# Working through a minibinder for a Nitrincola RNase H/acid phosphatase

The starting design was a 65-residue minibinder with a short opening loop and two helices, set against the bifunctional RNase H/acid phosphatase of Nitrincola. The target sequence may cover just one domain of that protein.

Target: MRYWIRHDRPLLSSHLCYGWLDVPLAVPVQETLTQLPSLPIHLPIYTSPLQRCRLLAEALAEGKQSLHCLDALREIHFGQWEGVEWDKISRAELDAWAEQPYAYSFPEGESIPEFLARVQVLLDDLPSEAIVITHAGVIRAALHFVKHFPLEDAFATPVGYGLCLEF

Starting binder: QEYPYDFSGLLTAMTLRLLERQIEEAPPGSEKAKELRRRYERLKRRYEEAKKHTEEEENQEGQGQ

The two are predicted to dock like this:
Amino acid sequence: MRYWIRHDRPLLSSHLCYGWLDVPLAVPVQETLTQLPSLPIHLPIYTSPLQRCRLLAEALAEGKQSLHCLDALREIHFGQWEGVEWDKISRAELDAWAEQPYAYSFPEGESIPEFLARVQVLLDDLPSEAIVITHAGVIRAALHFVKHFPLEDAFATPVGYGLCLEF
Amino acid sequence: QEYPYDFSGLLTAMTLRLLERQIEEAPPGSEKAKELRRRYERLKRRYEEAKKHTEEEENQEGQGQ
């Protein structure tokens, strides 16, 4: 059983594509902590190095739980799309994406297959019991691999800010 | 009109566009067409639920996404 936590709301507009951009939080981490369910105090904590995840992980650990920062827990690297509003992605890029939605490669970023492959490797390396603080894309990919959701169903699954899922 | 404000929404919208094309290309009434339509309807339902959830989040937590 793992506890998968999505970071809380970022300070900048949610309509921007973030990916690997290290954006700050809009919500104080103590507020997020009060909204989380009771978590096992003995489990190791694994976090994305990006501050929107790492700050919550540090506050949760309180220097008492083991804390592990893993690059593989970062969101999809959207490359040239980072900092662009999602609704400003060009028609031509959307048309190209629609040709093979789960094979798309973000310019100067990752492809979706590369992202999925690194999450699969990550899952092999995680303990079977852990607290994992990460991003929505990683949680959705983990649903696909662990719960065997078809890929398109996994990626259509709602994962709200500050949400904790157990699986 | 089909420009969701996040990665999940866009990826799902692109997948729905692909499924629509595949349904149009499949032989009418075939088992392939039926399977594609079931998959499309299931995914479209999840897409609409995901949009509803995101809108509720924005309304409760201020400017979010």

The binder's first helix lay along a largely hydrophobic stretch of the target that included Trp86, Trp97, Pro101 and Phe155. Its second helix presented arginines to the target's Glu152 and Asp153, while its opening loop reached the target's His15, Asp87 and Leu94.

All structures and binding outcomes here came from a predictive model, with nothing measured at the bench. In each round, a script made substitutions in the incumbent, the best binder up to that point.

## Round 1: p.Leu10Gly

The binder's Leu10, in the first helix, rested against the target's Trp86 and Trp97. Replacing it with glycine was predicted to diminish binding sharply, and the incumbent stayed. The model could no longer place the binder with confidence. Glycine has no side chain to cover the tryptophans and tends to loosen helices, so both packing and fold may have suffered.

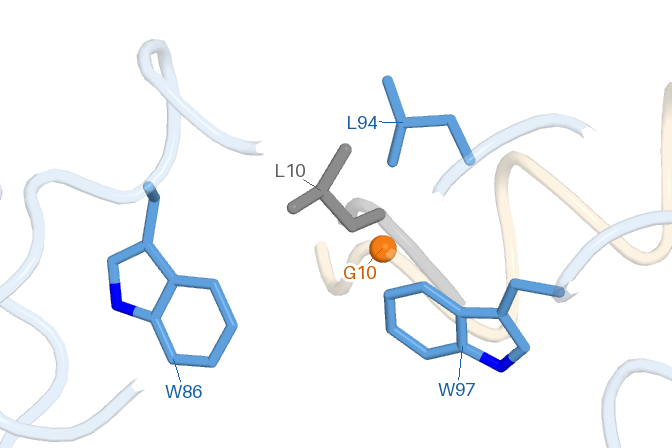
p.Leu10Gly laid onto the earlier pose near Trp86, Leu94 and Trp97, with the old side chain gray, the new one orange and target residues blue. Throughout, dashed lines are the polar contacts of just the one model drawn; a bond that most other predictions lack is treated as absent in the text.

## Round 2: p.Leu18Trp

Farther along the same helix, Leu18 touched the target's Pro101. Tryptophan came out ahead in the prediction, and this variant became the incumbent. Trp18 kept the proline contact, and the binder's Arg21 gained a hydrogen bond to the backbone of target Ala98. Aromatic faces pair well with proline rings, so the broad indole probably made a better cover than leucine.

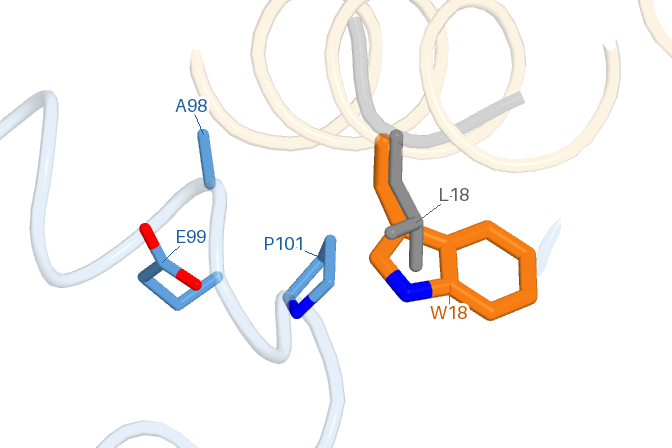
p.Leu18Trp beside the target's Ala98, Glu99 and Pro101.

## Round 3: p.Leu11Gln

Leu11, also in the first helix, nestled among the target's Trp97, Pro101, Tyr102 and Phe155. Glutamine left predicted binding about the same and was not kept.

It still leaned on the aromatics and added hydrogen bonds to the target's Trp97 and Pro101 backbone, while binder Thr15 bonded to target Tyr102. However, the binder's Met14 and Thr15 lost touch with Pro101, and its Phe7 with target Phe106. The polar gains seem to have balanced the lost packing.

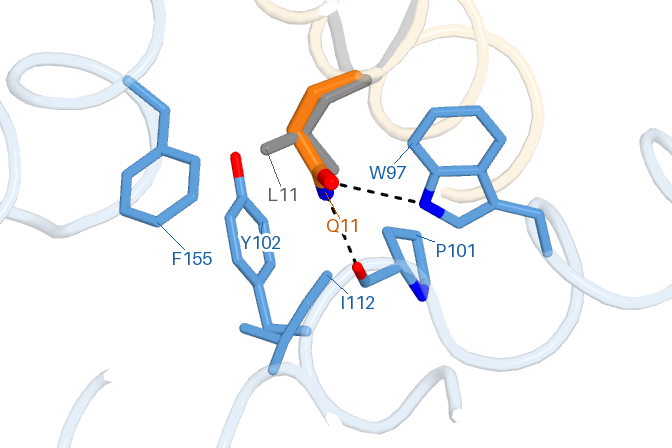
p.Leu11Gln among the target's Trp97, Pro101, Tyr102, Ile112 and Phe155.

## Round 4: p.Tyr5Phe/p.Asp6His/p.Leu43Phe/p.Glu58Val

In the binder's loop, Tyr5 lay against target His15 and Asp6 grazed target Trp86. In the second helix, Leu43 touched target Glu152 and Glu58 hydrogen-bonded to His15. The combination was expected to hurt binding badly and was discarded.

The pose shifted, and neither Phe5 nor Val58 held a steady contact. His6 still grazed Trp86, Phe43 additionally reached target Ala156, and the binder's Arg17 lost its salt bridge to target Asp95. Releasing His15 may have mattered, but no single substitution could be blamed.

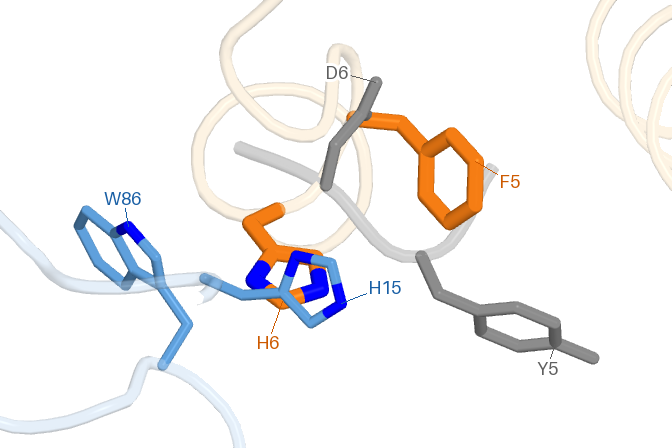
p.Tyr5Phe and p.Asp6His near the target's His15 and Trp86, with the old binder laid onto the new pose.

## Round 5: p.Met14Ala

From the first helix, Met14 spread across the target's Leu94, Trp97, Ala98 and Pro101. The alanine variant fell behind in the prediction and was dropped. Ala14 no longer reached Leu94, though it kept the other partners. Since alanine suits helices well, thinner coverage of this hydrophobic patch was the likely cost.

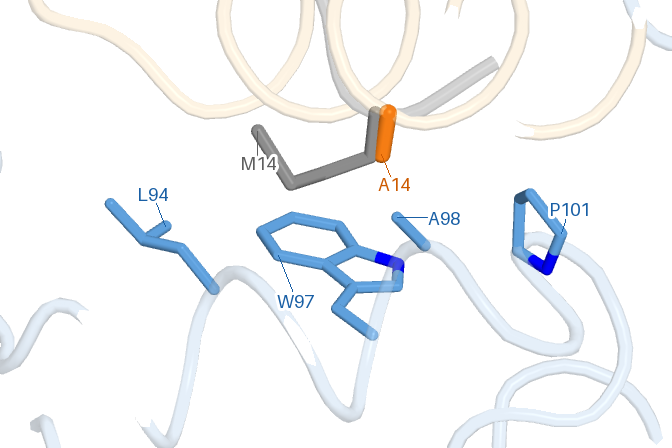
p.Met14Ala facing the target's Leu94, Trp97, Ala98 and Pro101.

## Round 6: p.Tyr5Lys

The loop residue Tyr5 sat against the target's His15. Lysine here was predicted to boost binding and joined Trp18 in a new incumbent. It kept the His15 contact, lay along target Asp87 and formed a salt bridge with it. A long, flexible chain with a positive tip apparently served both neighbors, offering the aspartate a charge that tyrosine lacked.

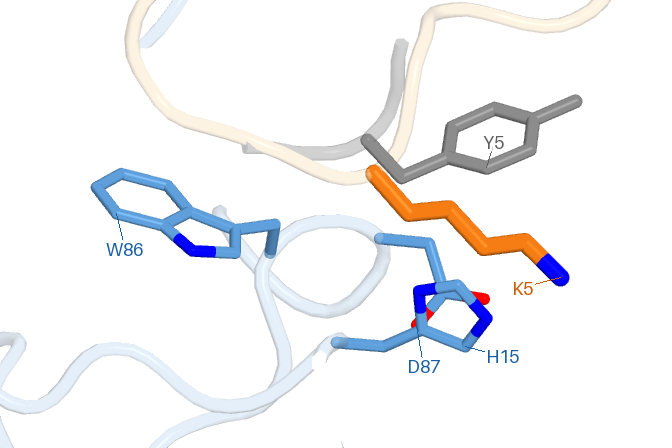
p.Tyr5Lys with the target's His15, Trp86 and Asp87.

## Round 7: p.Tyr3Leu/p.Phe7Tyr/p.Arg17Thr/p.Arg39Lys

Tyr3 in the loop touched target Leu94, and Phe7 in the first helix sat among the target's Ile76, Phe78, Trp86, Trp97 and Phe155. Arg17 made a salt bridge to target Asp95, as did Arg39, in the second helix, to target Glu152. This set came out far behind in the prediction, leaving the incumbent in place.

Leu3 only skimmed Leu94 and Thr17 lost its salt bridge, whereas Lys39 preserved its own. Tyr7 kept the same neighbors but brought a hydroxyl into a greasy pocket. Burying that polar group could have been costly, although it was never tested alone.

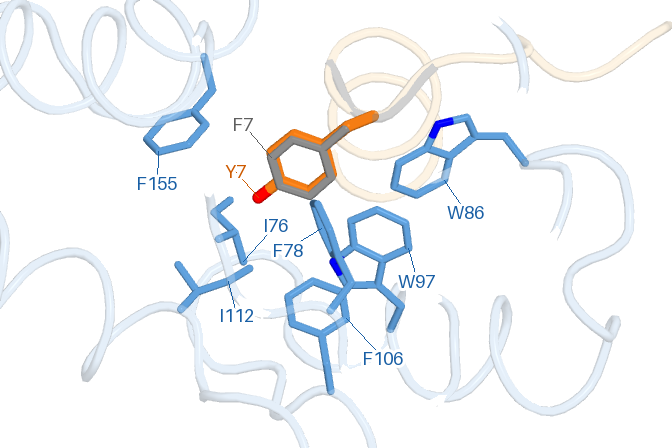
p.Phe7Tyr amid the target's Ile76, Phe78, Trp86, Trp97, Phe106, Ile112 and Phe155.

## Round 8: p.Asp6Thr

Asp6, just before the first helix, made only glancing contact with target Trp86. Threonine was expected to hurt binding, so aspartate stayed. Thr6 brushed the tryptophan just as lightly, and the contacts did not explain the decline. Aspartate's charge or its influence on local shape may have been involved.

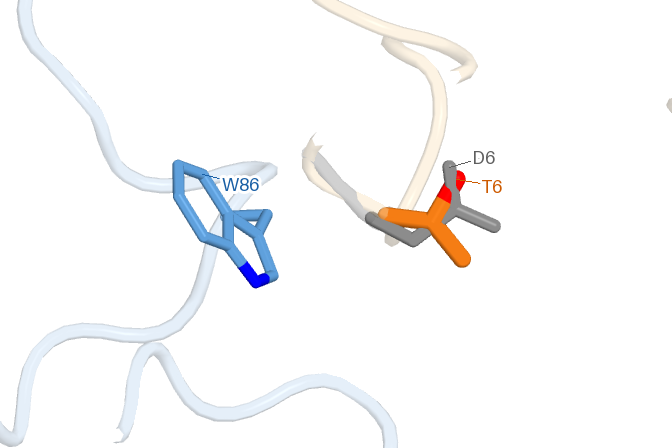
p.Asp6Thr next to the target's Trp86.

## Round 9: p.Ala50Leu

Ala50, in the second helix, had no stable partner on the target. With leucine, predicted binding was essentially unchanged, and the incumbent held. Leu50 reached the target's Ala156 and Pro158, and the binder's His53 also settled against Pro158. These additions perhaps lay too near the edge of the interface to count for much alone.

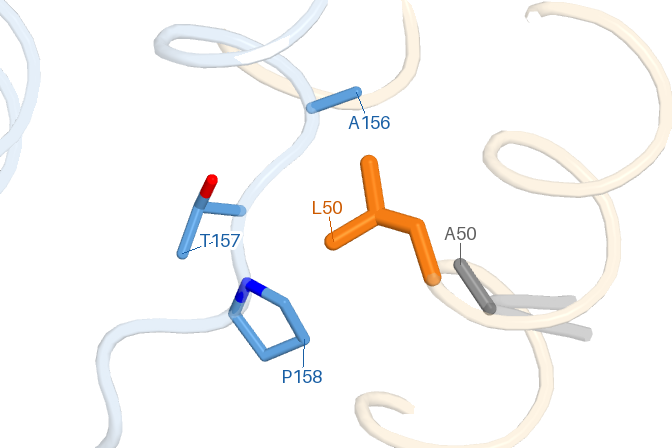
p.Ala50Leu near the target's Ala156, Thr157 and Pro158.

## Round 10: p.Glu61Gly

Glu61, late in the second helix, also lacked a steady target contact. Glycine was expected neither to help nor to hurt, and was not adopted. It found no partner either. So close to the chain's end, the extra flexibility probably disturbed little.

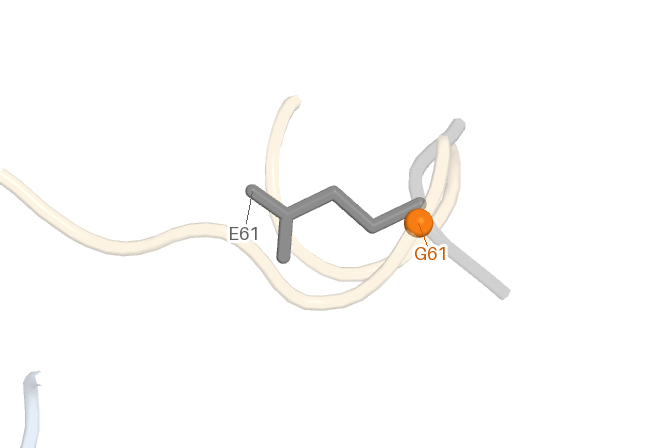
p.Glu61Gly, with no target residue close enough to be drawn.

## Round 11: p.Tyr3Leu/p.Ser8Ala/p.Met14Phe/p.Ala50Leu

The binder's Tyr3 touched target Leu94, and Ser8, in the first helix, hydrogen-bonded to the backbone of target Phe155. Met14 covered the target's Leu94, Trp97, Ala98 and Pro101, while Ala50 had no lasting contact. Together, the substitutions were predicted to boost binding, and all four entered the incumbent.

Phe14 covered the same patch as methionine, Leu50 met the target's Ala156 and Pro158, and Leu3 and Ala8 made only faint contact. The binder's Phe7 picked up target Ile112, His53 reached Pro158, and Glu57 bonded to the backbone of target Tyr161. Arg17 lost its salt bridge to target Asp95.

A rigid ring at position 14 plausibly suited the patch where alanine had fallen short, and Leu50 alone had made little difference. Even so, the credit belonged to the set.

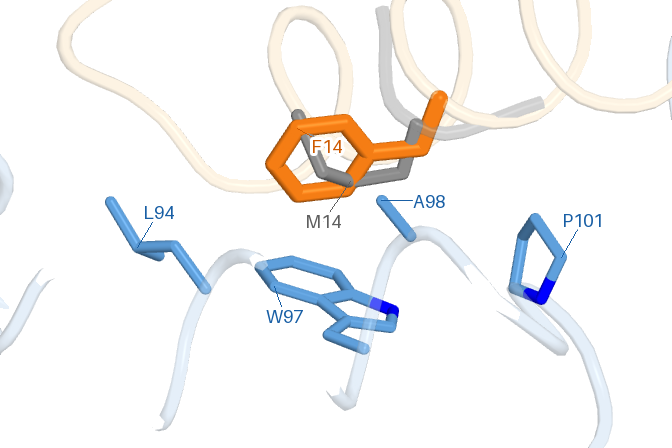
p.Met14Phe against the target's Leu94, Trp97, Ala98 and Pro101.

## Round 12: p.Leu10Arg

Leu10 still lay on the target's Trp86 and Trp97. Arginine came out level in the prediction, and leucine was retained. Arg10 kept both tryptophan contacts, reached target Leu94 and hydrogen-bonded to the Trp86 backbone. Its long hydrocarbon stem likely stood in for leucine, supplying the cover that glycine could not.

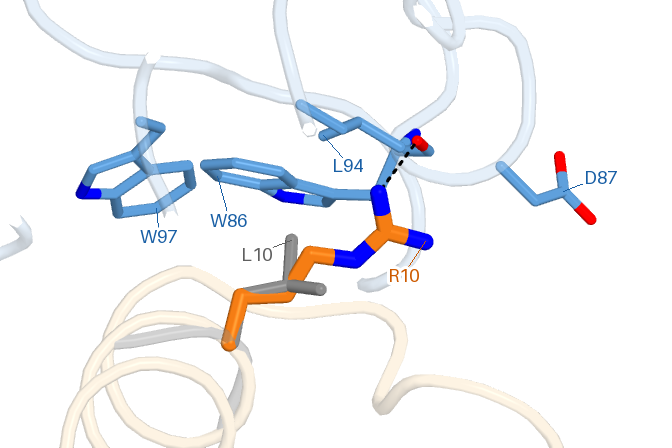
p.Leu10Arg with the target's Trp86, Asp87, Leu94 and Trp97.

## Round 13: p.Lys5Met/p.Leu10Met/p.Arg21Tyr/p.Arg46Pro

The binder's Lys5 touched target His15 and paired with Asp87, and Leu10 covered the target's Trp86 and Trp97. Arg21 bonded to the backbone of target Ala98 and Glu99, while Arg46, in the second helix, bonded to the target's Thr157 and Asp153 backbone. The variant was predicted to diminish binding and was set aside.

Both methionines kept their packing, but Met5 could form no salt bridge. Tyr21 had no steady partner, Pro46 merely brushed target Ala156, and the binder's Glu57 lost its bond to target Tyr161. Lost polar contacts or a proline-distorted helix could each have contributed.

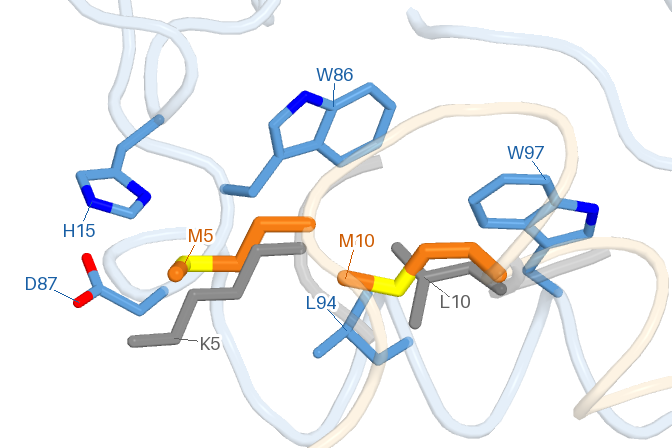
p.Lys5Met and p.Leu10Met near the target's His15, Trp86, Asp87, Leu94 and Trp97.

## Round 14: p.Glu58Tyr

In the second helix, Glu58 lay against target His15 and hydrogen-bonded to it. Tyrosine made no real difference to predicted binding and was not carried forward. It stayed against the histidine without the hydrogen bond, so either that bond was worth little or the ring made up for it.

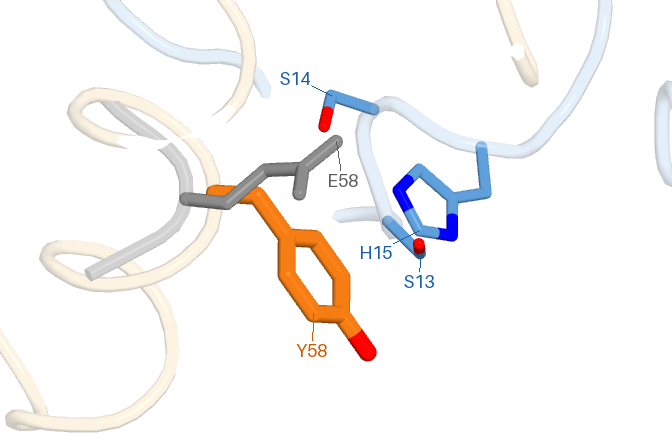
p.Glu58Tyr beside the target's Ser13, Ser14 and His15.

## Round 15: p.Glu61Asn

In this incumbent, the binder's Glu61 touched target Arg9 and hydrogen-bonded to target Ser14. The asparagine variant finished even in the prediction, so nothing changed hands. Asn61 bonded to Arg9 instead, and the binder's Glu58 stopped resting on target His15. As with glycine earlier, this end of the helix seemed forgiving.

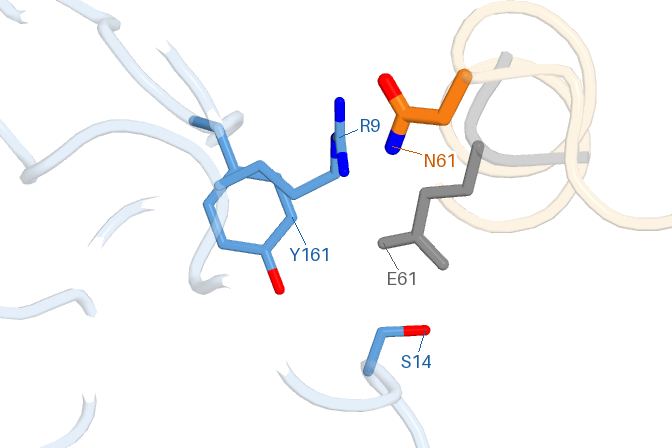
p.Glu61Asn with the target's Arg9, Ser14 and Tyr161.

## Round 16: p.Arg42Asn

Arg42, in the second helix, formed salt bridges with the target's Glu152 and Asp153. Asparagine was expected to leave binding much as it was, and arginine stayed. Asn42 offered just a hydrogen bond to Asp153, while the binder's Arg46 traded its hydrogen bonds for contact with target Ala156. Surface salt bridges compete with water, which may explain why losing these cost so little.

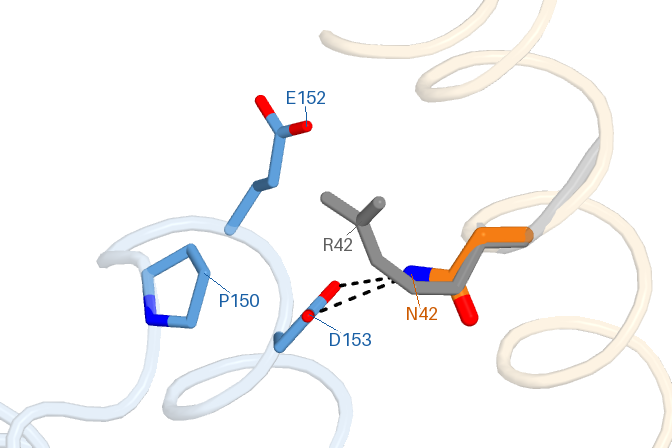
p.Arg42Asn facing the target's Pro150, Glu152 and Asp153.

## Round 17: p.Ala8Ser

Ala8, in the first helix, lightly brushed the target's Arg140 and Phe155. Restoring the original serine left the prediction flat, and alanine remained. Ser8 made the same faint contacts without recovering its old backbone hydrogen bond. This suggested that position 8 had contributed little to the gain in round 11.

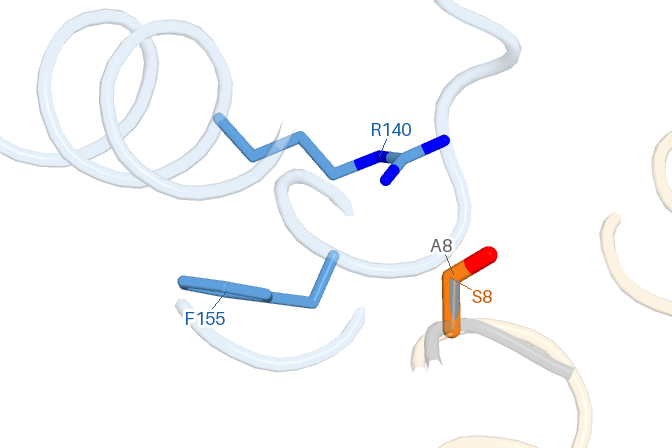
p.Ala8Ser near the target's Arg140 and Phe155.

## Round 18: p.Leu3Thr/p.Asp6Leu/p.Thr15Met/p.Glu58Ser

The binder's Leu3 and Asp6 grazed the target's Leu94 and Trp86, respectively. Thr15, in the first helix, touched target Tyr102, and Glu58 bonded to target His15. This combination came out behind in the prediction and was not kept.

Met15 additionally reached the target's Pro101 and Glu152, but Thr3 had no stable partner, and Leu6 and Ser58 made only slight contact. The binder's Lys5 stopped packing against His15 and Asp87, and Phe7 lost target Ile112. An unsettled loop would fit the earlier cost of replacing Asp6, though the cause was not isolated.

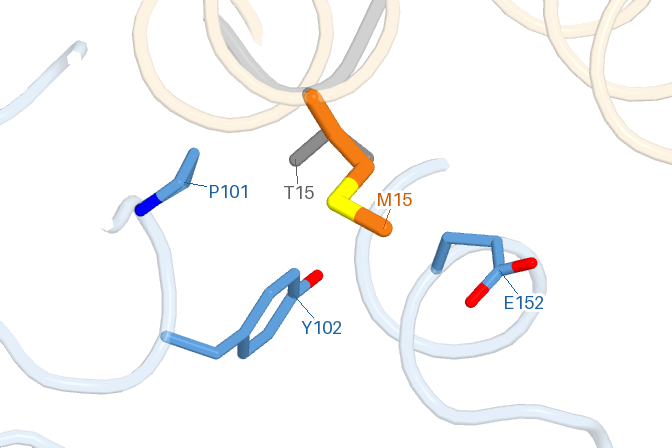
p.Thr15Met among the target's Pro101, Tyr102 and Glu152.

## Round 19: p.Arg46Ser

The binder's Arg46 lay along target Asp153, hydrogen-bonding to its backbone and to target Thr157. Serine was predicted neither to boost nor to diminish binding appreciably, and the incumbent stood. Ser46 only skimmed target Ala156, so the arginine's bonds appeared dispensable. The setback in round 13 therefore more likely came from proline's effect on the helix or from the accompanying substitutions.

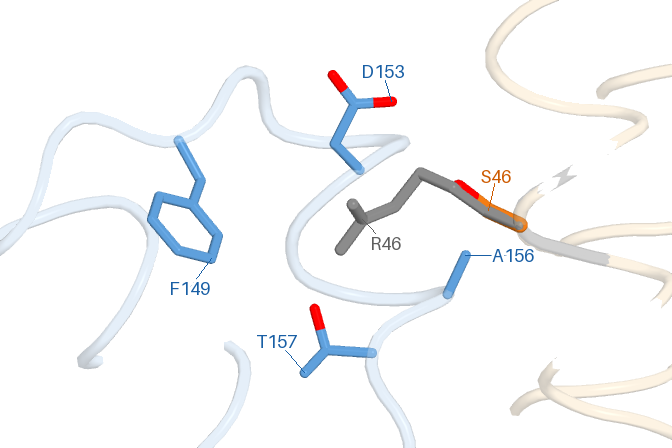
p.Arg46Ser near the target's Phe149, Asp153, Ala156 and Thr157.

## The best design and what the target favored

The incumbent from round 11 was the overall best, carrying p.Tyr3Leu/p.Tyr5Lys/p.Ser8Ala/p.Met14Phe/p.Leu18Trp/p.Ala50Leu. It came out far ahead of the start in the prediction, with a confidently modelled interface.

Final binder: QELPKDFAGLLTAFTLRWLERQIEEAPPGSEKAKELRRRYERLKRRYEELKKHTEEEENQEGQGQ

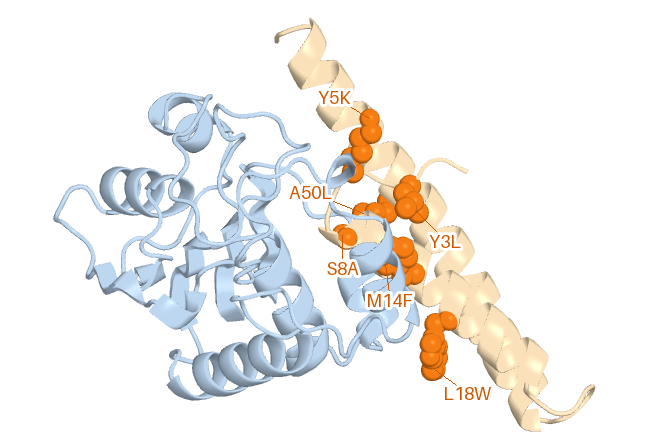
The whole final complex, with the target pale blue, the binder pale orange and side chains that differ from the start as orange spheres.

The predictions favored a first helix that covered the target's hydrophobic face with substantial side chains. Binder Phe7 filled the aromatic pocket, and position 10 needed enough length to cover Trp86 and Trp97, whether from leucine or arginine. Position 11 accepted leucine or a hydrogen-bonding glutamine. Bulky nonpolar residues suited position 14, and tryptophan beat leucine at 18, against target Pro101.

In the binder's loop, the predictions favored lysine at 5, opposite target Asp87, and retaining Asp6. The second helix was more permissive, tolerating single substitutions at 42, 46, 50, 58 and 61 even when contacts came or went.

The clearest things to avoid were glycine at binder position 10, alanine at 14 and threonine at 6. Tyrosine at 7, proline at 46 and releasing target His15 from both positions 5 and 58 also deserved caution, though each appeared only within a larger set of substitutions predicted to hurt binding.